The surface our binder covers is mostly helical, with stretches of loop alongside, and it offers a mix of aromatic, aliphatic and polar side chains. It belongs to a DUF2267 domain-containing protein from Streptomyces, and the binder is a nanobody. Every structure and outcome you will hear about is a computed prediction, untested by experiment.

Here is the target: MAKTPVAVPEPRDAGVVDVVAGHSWDDLVARVREAGLYPTQEQAERVTRAVLAALGEQVVGDERVDLARALPEEAARIVAAQVPAHTPPAAAEFVDELSRRLPNATQATARWDTTSVLGVLPGLVGDDLTHRLLAQLPAGYALLFGQAELPRAV

And here is the starting nanobody: QVQLQESGGGLVQPGGSLRLSCAASGDIGIVLITGWYRQAPGHQRELVAVKARNGFIFYTESVKGRFTISRDNARKMVYLQMNSLKPEDTAVYYCNAVFRFDTGSELPPYEYWGQGTQVTVSS

In silico complex, binder last:
């Protein structure tokens, strides 16, 4: 059987590469489409790219490397291409800046887009990495990832 | 045509409580996200609270623990319970919502605003 691109994912001795090996870009975008109730795969992809790029501007150090390793190749490329800022903005400012990058967006629609993408990530990258990422970000980001906010001395 | 109408504003003493309501009327679709904003004279409109269909909830720091946003889908209502009110909470409060009329449609989500309701906390 040709290991052709996936018209039909069939069980094989060697397995189908993208489906068996883990989460593909298309699978990530499909999860975002479902979470965000986007009408098309194309719209979900555009939102996913914008949110991942914005996230890539805020994450540094080992967690950035580990995030790229845990993501599908295209998502990892998007994150890695960004120049991280010195100081991550508050979660509200993160959403506001994203709203300026998406066509016809408002703060409210950008907030929906942000939560629709970031909320998918913990299931992809796992709890340990999610918590490490959130530890280097302002407290409000936890809510954007669909996680409980865990402030200490605030 | 979708319309949002706030109610429940008024004059209250510091420490008092108010419950703001936001009624949605018209042919609404799926509500994605709702929120409350406020604007005091001479200030920019600021976000107060948000509640989204996916479970996301946000409160601006100055109102955490004092305000609660909630939603009643059957009645098409959004509420803001405002406790322990302070003079700094004096503002016009606006309801905001984003609707999608057809999940199979390529039409963009629509954002709507109410007309505002005045909250005055006398010192």
């Amino acid at each position: 059987m040709a290991k052709t691109p996936v018209a039909v994912p069939e069980p094989r001795d060697a397995g189908v590469v993208d489906v068996v090996a883990g989460h593909s870009w298309d699978d990530l975008v499909a999860r975002v489409r479902e979470a965000g109730l986007y009408p098309t795969q194309e719209q979900a992809e555009r939102v996913t790219r914008a949110v991942l790029a914005a996230l890539g501007e805020q994450v540094v150090g080992d967690e950035r490397v580990d995030l790229a390793r845990a993501l599908p190749e295209e998502a990892a490329r998007i994150v890695a291409a960004q120049v991280p800022a010195h100081t991550p903005p508050a979660a509200a400012e993160f959403v506001d800046e994203l709203s300026r990058r998406l066509p016809n967006a408002t703060q409210a629609t950008a907030r929906w887009d942000t939560t629709s993408v970031l909320g998918v990530l913990p299931g992809l990258v796992g709890d340990d990495l999610t918590h490490r990422l959130l530890a280097q970000l302002p407290a409000g980001y936890a809510l954007l990832f669909g996680q409980a906010e865990l402030p200490r001395a605030v | 045509q979708v319309q949002l109408q706030e109610s429940g504003g008024g004059l209250v003493q510091p420490g008092g409580s108010l419950r703001l309501s936001c009624a949605a009327s018209g042919d609404i679709g799926i509500v994605l996200i709702t929120g409350w904003y406020r604007q005091a004279p001479g200030h920019q409109r600021e976000l107060v609270a948000v509640k989204a269909r996916n479970g996301f909830i946000f409160y601006t720091e100055s109102v955490k623990g004092r305000f609660t946003i909630s939603r009643d889908n059957a009645r098409k209502m959004v509420y803001l319970q405002m406790n322990s009110l302070k003079p700094e909470d004096t503002a016009v409060y606006y309801c905001n919502a984003v609707f999608r009329f057809d999940t199979g449609s390529e039409l963009p989500p629509y954002e709507y605003w109410g007309q505002g309701t005045q909250v005055t906390v006398s010192s």

I number each chain sequentially, without an antibody scheme. Mutations are always in the binder, and each variant is built on the running best and compared with it.

We begin with Phe56→Asp, Asn96→His and Gly104→Ser, and the predicted call is much reduced binding. In CDR2, Phe56 lies against the target's Arg111, Thr115, Leu143 and Leu144, while the two CDR3 residues make little or no contact. The variant has no reliable placement. Burying a charge against leucines is a plausible culprit, but the mutations come together.

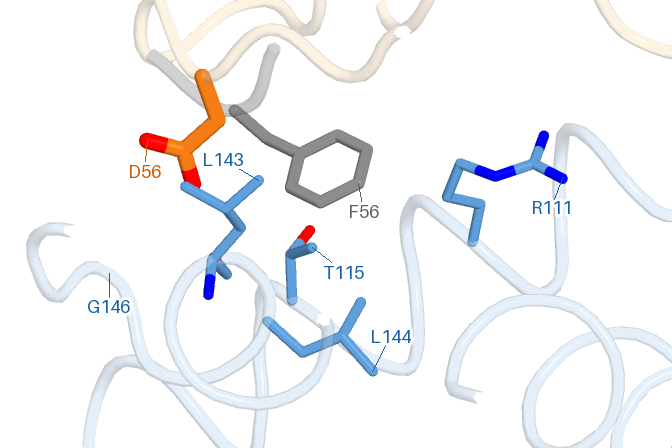
Phe56→Asp overlaid on the earlier pose by target Arg111, Thr115, Leu143 and Leu144, with the old side chain gray, the new orange and the target blue. Each close-up shows one of several predicted models, with close polar atoms joined by dashes; the description keeps to bonds found in a majority of the models.

Now a note on Asn54→Asp, Phe56→Tyr and Asn96→Gln: predicted affinity weakens sharply. Asn54, in CDR2, rests on the target's Trp112 and hydrogen-bonds to its Thr115. Aspartate keeps the shape but cannot donate a hydrogen bond, and tyrosine brings a hydroxyl toward the leucines. Either might explain why no dependable pose emerges.

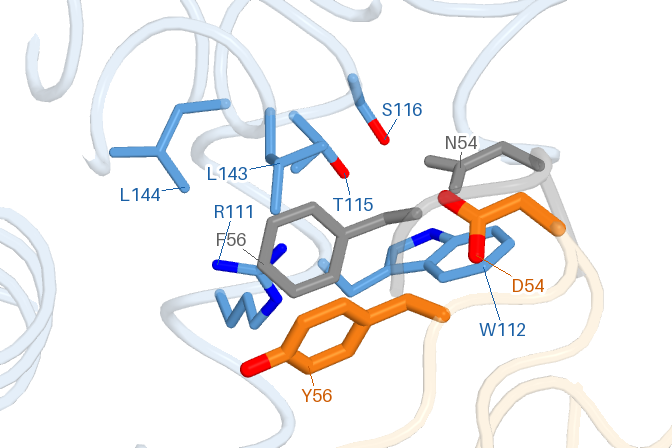
Phe56→Tyr and Asn54→Asp with target Arg111, Trp112, Thr115, Leu143 and Leu144.

Under Val50→Trp, Arg53→Lys and Asn54→Asp, modelled binding is badly impaired. All are in CDR2, where Val50 meets the target's Arg111 and the others meet its Trp112. The docking becomes uncertain. Tryptophan may crowd a site that fits valine, although the aspartate is again a suspect.

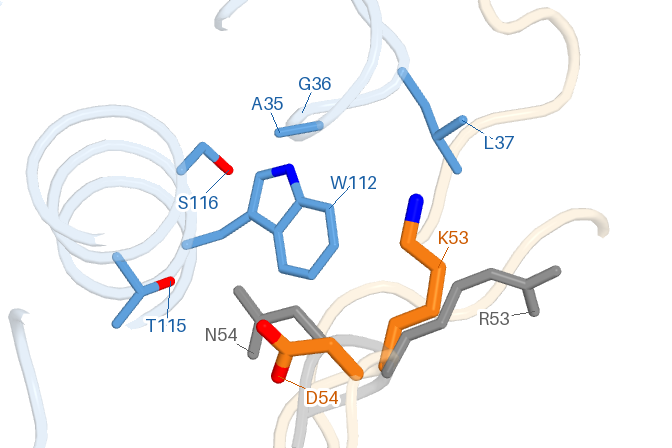
Asn54→Asp and Arg53→Lys overlaid on the earlier pose, with target Trp112 and Thr115.

Take Ala52→Ser and Ile57→Phe in CDR2, with Gly104→Leu in CDR3. Predicted binding is far weaker than that of the running best. Yet Ser52 still touches the target's Trp112, Phe57 still grazes its Leu143, and position 104 stays clear. The binder's Ile30 even gains contact with target Leu37. These contacts don't explain the loss.

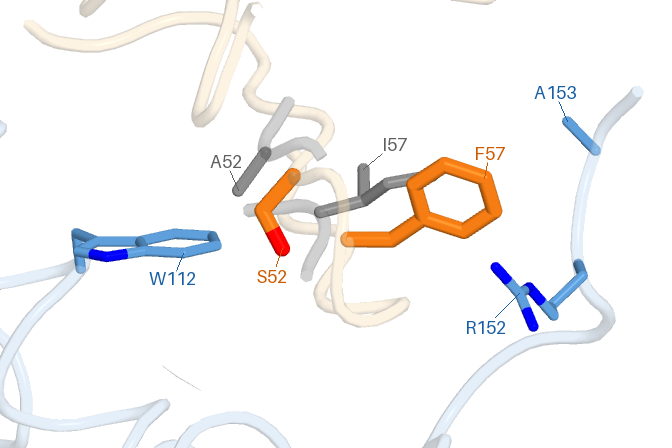
Ala52→Ser and Ile57→Phe with target Trp112, Arg152 and Ala153.

We try Leu32→Ile alone, and the computed verdict is a large loss. This CDR1 leucine sits against the target's Trp112, and with isoleucine the complex is no longer well defined. The two are equally large and similarly greasy, so I infer that shape matters: isoleucine branches closer to the backbone.

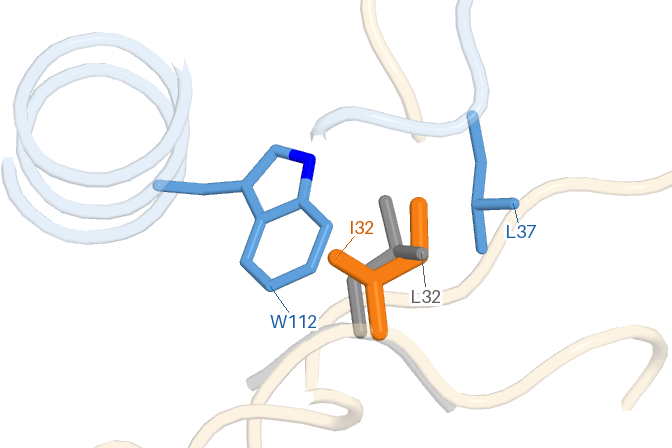
Leu32→Ile with target Leu37 and Trp112.

With Leu32→Val, Ile33→Phe and Asn54→Ser, the nanobody is predicted to bind far more loosely. Both residues on the target's Trp112 shrink, while a ring replaces the CDR1 isoleucine on its Ala108 and Arg111. No trustworthy pose results. Valine shares isoleucine's early branch, which fits our reading of position 32 without confirming it.

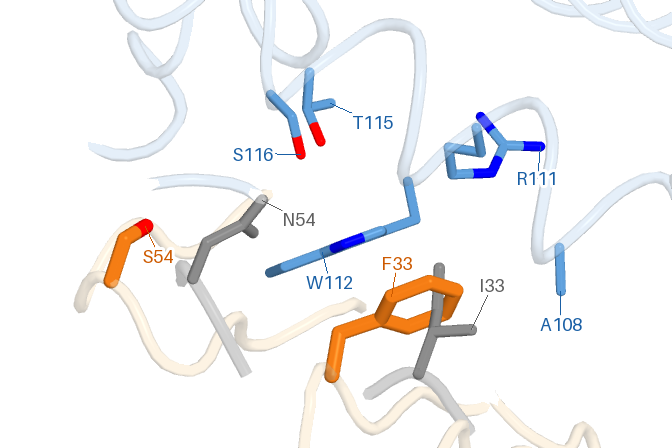
Ile33→Phe and Asn54→Ser with target Ala108, Arg111, Trp112 and Thr115.

Let's look at Phe58→Tyr in CDR2, where the predicted call is enhanced binding. Neither ring makes lasting contact with the target. Elsewhere, the binder's Arg100 settles against target Pro39, and its Glu106 comes near target Glu42, a pairing of like charges. None of this clearly accounts for the gain, but Tyr58 joins the running best.

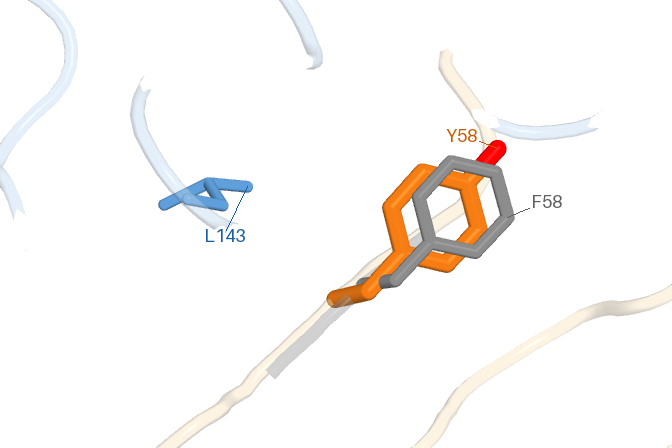
Phe58→Tyr with target Leu143.

For Glu106→Asp, Pro109→Ala and Glu111→Asp, all in CDR3, expected affinity falls steeply. Glu106 leans on the target's Thr40, Pro109 brushes its Gln43 and Thr109, and Glu111 hydrogen-bonds to its Thr106. The variant cannot be placed with confidence. Shorter acids may lack reach, or the loop may slacken without proline; we can't separate these.

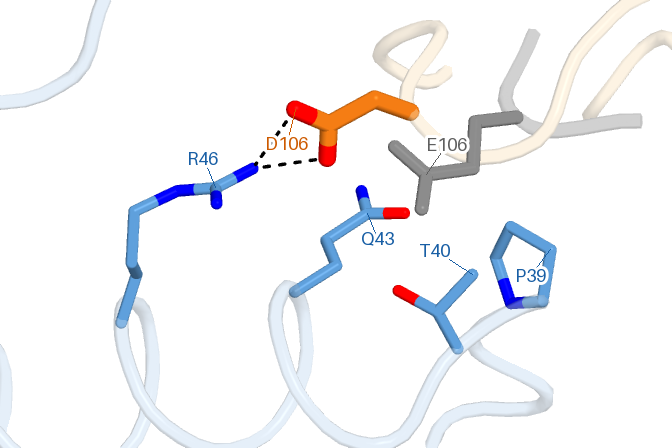
Glu106→Asp with target Pro39, Thr40, Gln43 and Arg46.

Under Ala52→Ile, Val98→Ile and Pro109→Ala, predicted binding is severely impaired. Ala52 fits against the target's Trp112, and Val98, in CDR3, against its Ala108 and Thr109. Both grow, the proline goes again, and the pose becomes unreliable. Crowding at the tryptophan is one possible reason.

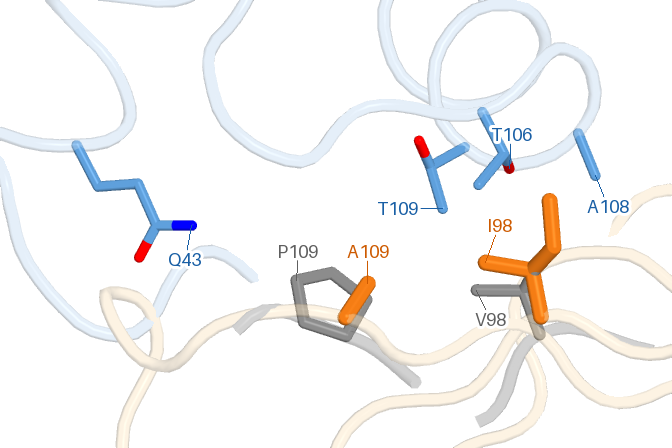
Val98→Ile and Pro109→Ala overlaid on the earlier pose, with target Gln43, Ala108 and Thr109.

The variant with Tyr58→Phe, Asn96→Asp and Glu111→Gly is modelled to bind far more weakly than the running best, with no settled pose. It undoes our earlier gain, puts a charge beside the target's Ala108, and removes the side chain that meets its Thr106. Any of these could contribute.

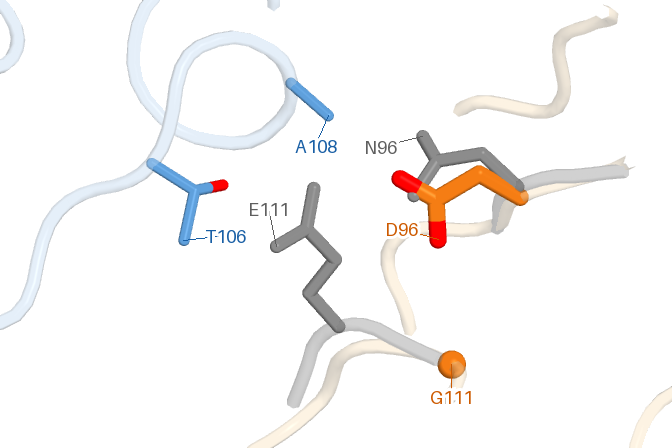
Glu111→Gly and Asn96→Asp overlaid on the earlier pose, with target Thr106 and Ala108.

We test Ala52→Ile, Asn54→Tyr and Glu111→Val, and the computed verdict is a heavy loss. Bulkier side chains now stand in for those on the target's Trp112, and valine's side chain cannot hydrogen-bond to its Thr106. The docking is again doubtful, perhaps from crowding and lost polar contacts together.

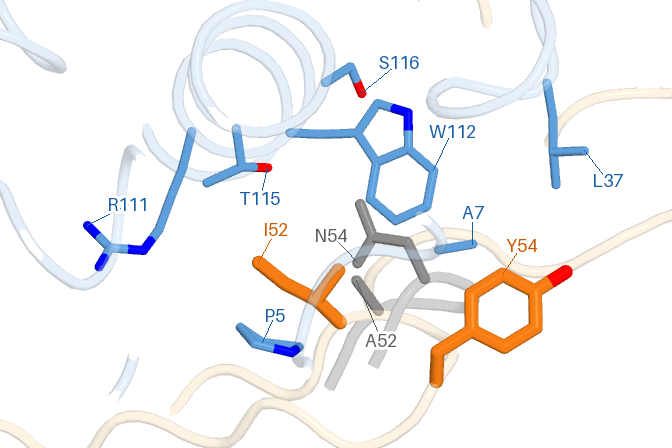
Asn54→Tyr and Ala52→Ile with target Arg111, Trp112 and Thr115.

With Ile33→Ser, Val98→Leu and Glu111→Asp, the nanobody is predicted to bind more tightly. Ser33 gives up the contacts with the target's Ala108 and Arg111. Leu98 keeps the target's Thr109 and trades its Ala108 for Trp112. Asp111 keeps the hydrogen bond and packing at target Thr106 and adds Ala108. Meanwhile, the binder's Arg100 leaves target Pro39, and its Glu106 is no longer close to target Glu42.

Leucine reaching the aromatic ring is an attractive explanation, as is less repulsion, but no mutation earns the credit alone. Notice that Asp111 also appeared in a losing combination, so a group's result can't be pinned on each member. All three go into the running best.

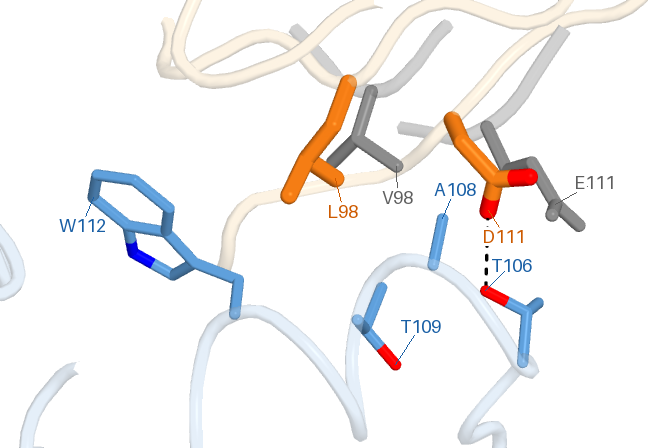
Glu111→Asp and Val98→Leu with target Thr106, Ala108, Thr109 and Trp112.

Look now at Asn54→Ile by itself: the predicted call is greatly reduced binding, with no credible pose. Isoleucine could in principle lie on the target's Trp112, but its side chain cannot hydrogen-bond to Thr115. This suggests the site needs a compact polar group.

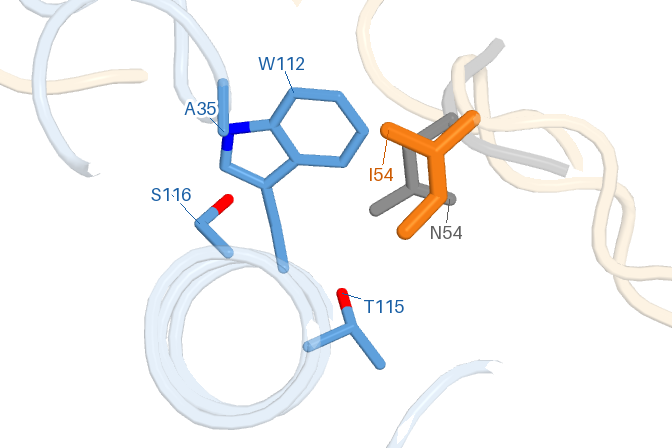
Asn54→Ile overlaid on the earlier pose, with target Trp112, Thr115 and Ser116.

As for Asp111→Tyr, expected affinity weakens drastically. The aspartate tucks against the target's Thr106 and Ala108 and hydrogen-bonds to the threonine, whereas the tyrosine variant has no firm placement. Glutamate also makes that bond, so the site probably prefers an acid to a bulky, neutral ring.

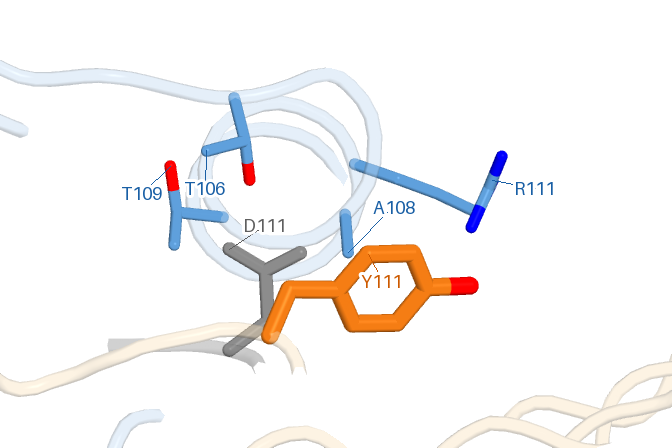
Asp111→Tyr with target Thr106, Ala108, Thr109 and Arg111.

Under Arg100→Glu, modelled binding is heavily impaired. This CDR3 arginine lies along the target's Leu37 and hydrogen-bonds to its backbone, and with glutamate the pose is uncertain. We have both removed a hydrogen-bond donor and reversed a charge, so either might be responsible.

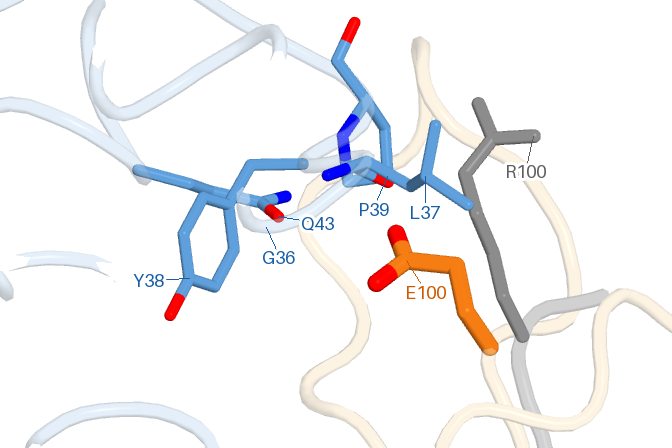
Arg100→Glu overlaid on the earlier pose, with target Gly36, Leu37, Tyr38 and Pro39.

Then there is Arg100→Ser, whose predicted binding is on par with that of the running best. Serine loses the hydrogen bond and only skims the target's Leu37. So the arginine's contacts look dispensable, and glutamate's trouble is more likely its negative charge. The running best keeps Arg100.

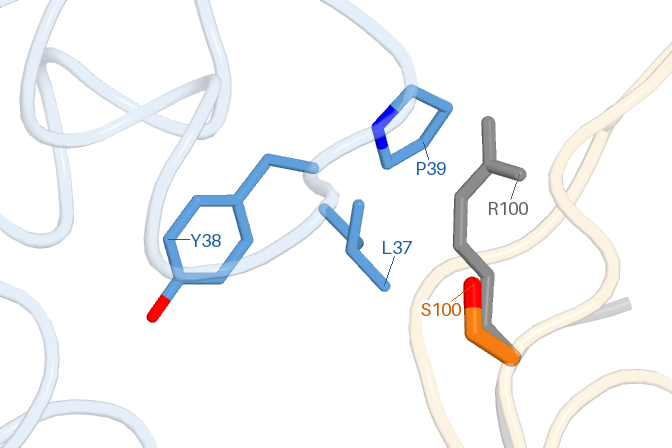
Arg100→Ser with target Leu37, Tyr38 and Pro39.

We try Leu32→Gly, Ser105→Leu and Tyr110→Pro, and the computed verdict is a large loss, without a convincing pose. Leu32 by now touches both Leu37 and Trp112 on the target, and glycine has no side chain to offer them. Ser105 and Tyr110 make little or no contact, although changing them could distort CDR3.

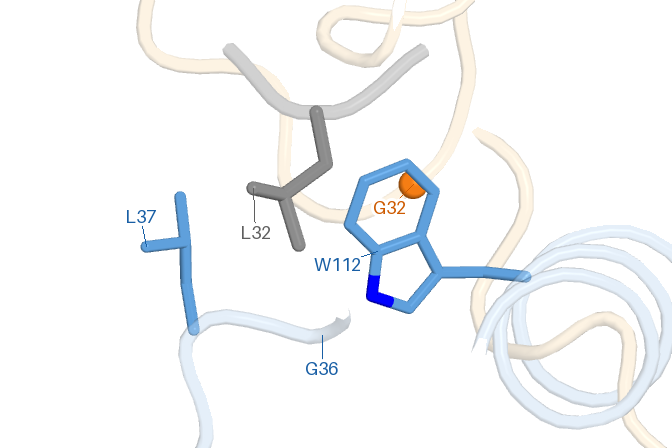
Leu32→Gly overlaid on the earlier pose, with target Gly36, Leu37 and Trp112.

With Asn54→Val, the nanobody is predicted to bind far more loosely. The pose shifts, and valine holds neither the target's Trp112 nor its Thr115. The binder's Tyr37 and Phe56 let go of target Arg111, and its Arg53 leaves Trp112. New contacts, from binder Tyr58 to target Leu143 and binder Asp111 to target Thr109, don't compensate. I infer that Asn54 helps hold the whole interface in register.

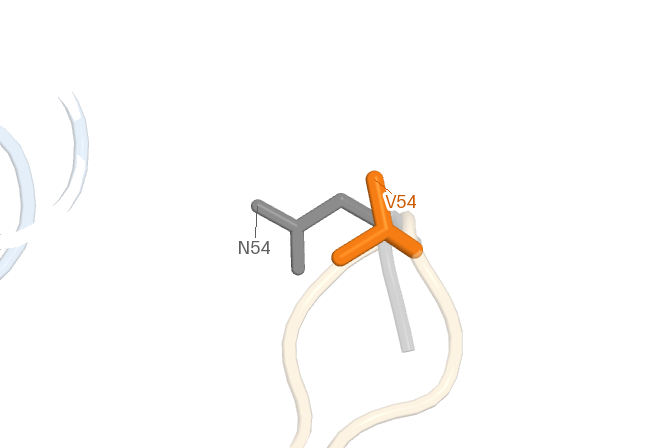
Asn54→Val with the old binder overlaid on the new pose, and no target residue near enough to draw.

The overall best, then, carries Ile33→Ser, Phe58→Tyr, Val98→Leu and Glu111→Asp. It is predicted to bind far better than the start, with a confidently modelled interface.

Here is its sequence: QVQLQESGGGLVQPGGSLRLSCAASGDIGIVLSTGWYRQAPGHQRELVAVKARNGFIYYTESVKGRFTISRDNARKMVYLQMNSLKPEDTAVYYCNALFRFDTGSELPPYDYWGQGTQVTVSS

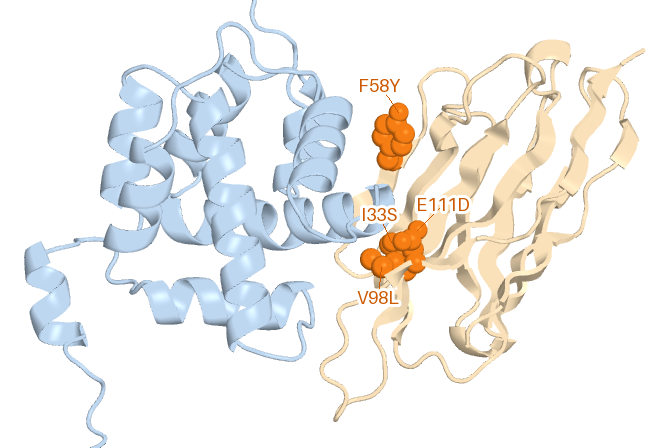
The whole final complex, with the target pale blue, the binder pale orange and the side chains that differ from the start as orange spheres.

So what does this target want? The predictions favor surrounding its Trp112 with the binder's Leu32, Ala52, Arg53, Asn54 and Leu98. The clearest preferences are leucine at 32, where even its isomer does poorly, and asparagine at 54, which also hydrogen-bonds to target Thr115. At binder position 111, they favor an acid bonded to target Thr106.

The favored design also keeps Phe56 on the target's Leu143 and Leu144, Val50 on its Arg111, framework Tyr37 hydrogen-bonded to its Gln107 and Arg111, and Glu106 by its Thr40 and Gln43, though none of these is tested alone. Tyrosine is preferred at 58, for reasons the contacts leave unclear, and position 100 accepts arginine or serine.

In the binder, the predictions argue against isoleucine at 32, branched hydrophobic residues at 54, glutamate at 100 and tyrosine at 111. More tentatively, they discourage enlarging Ala52 or removing Pro109, since those changes only appear alongside others.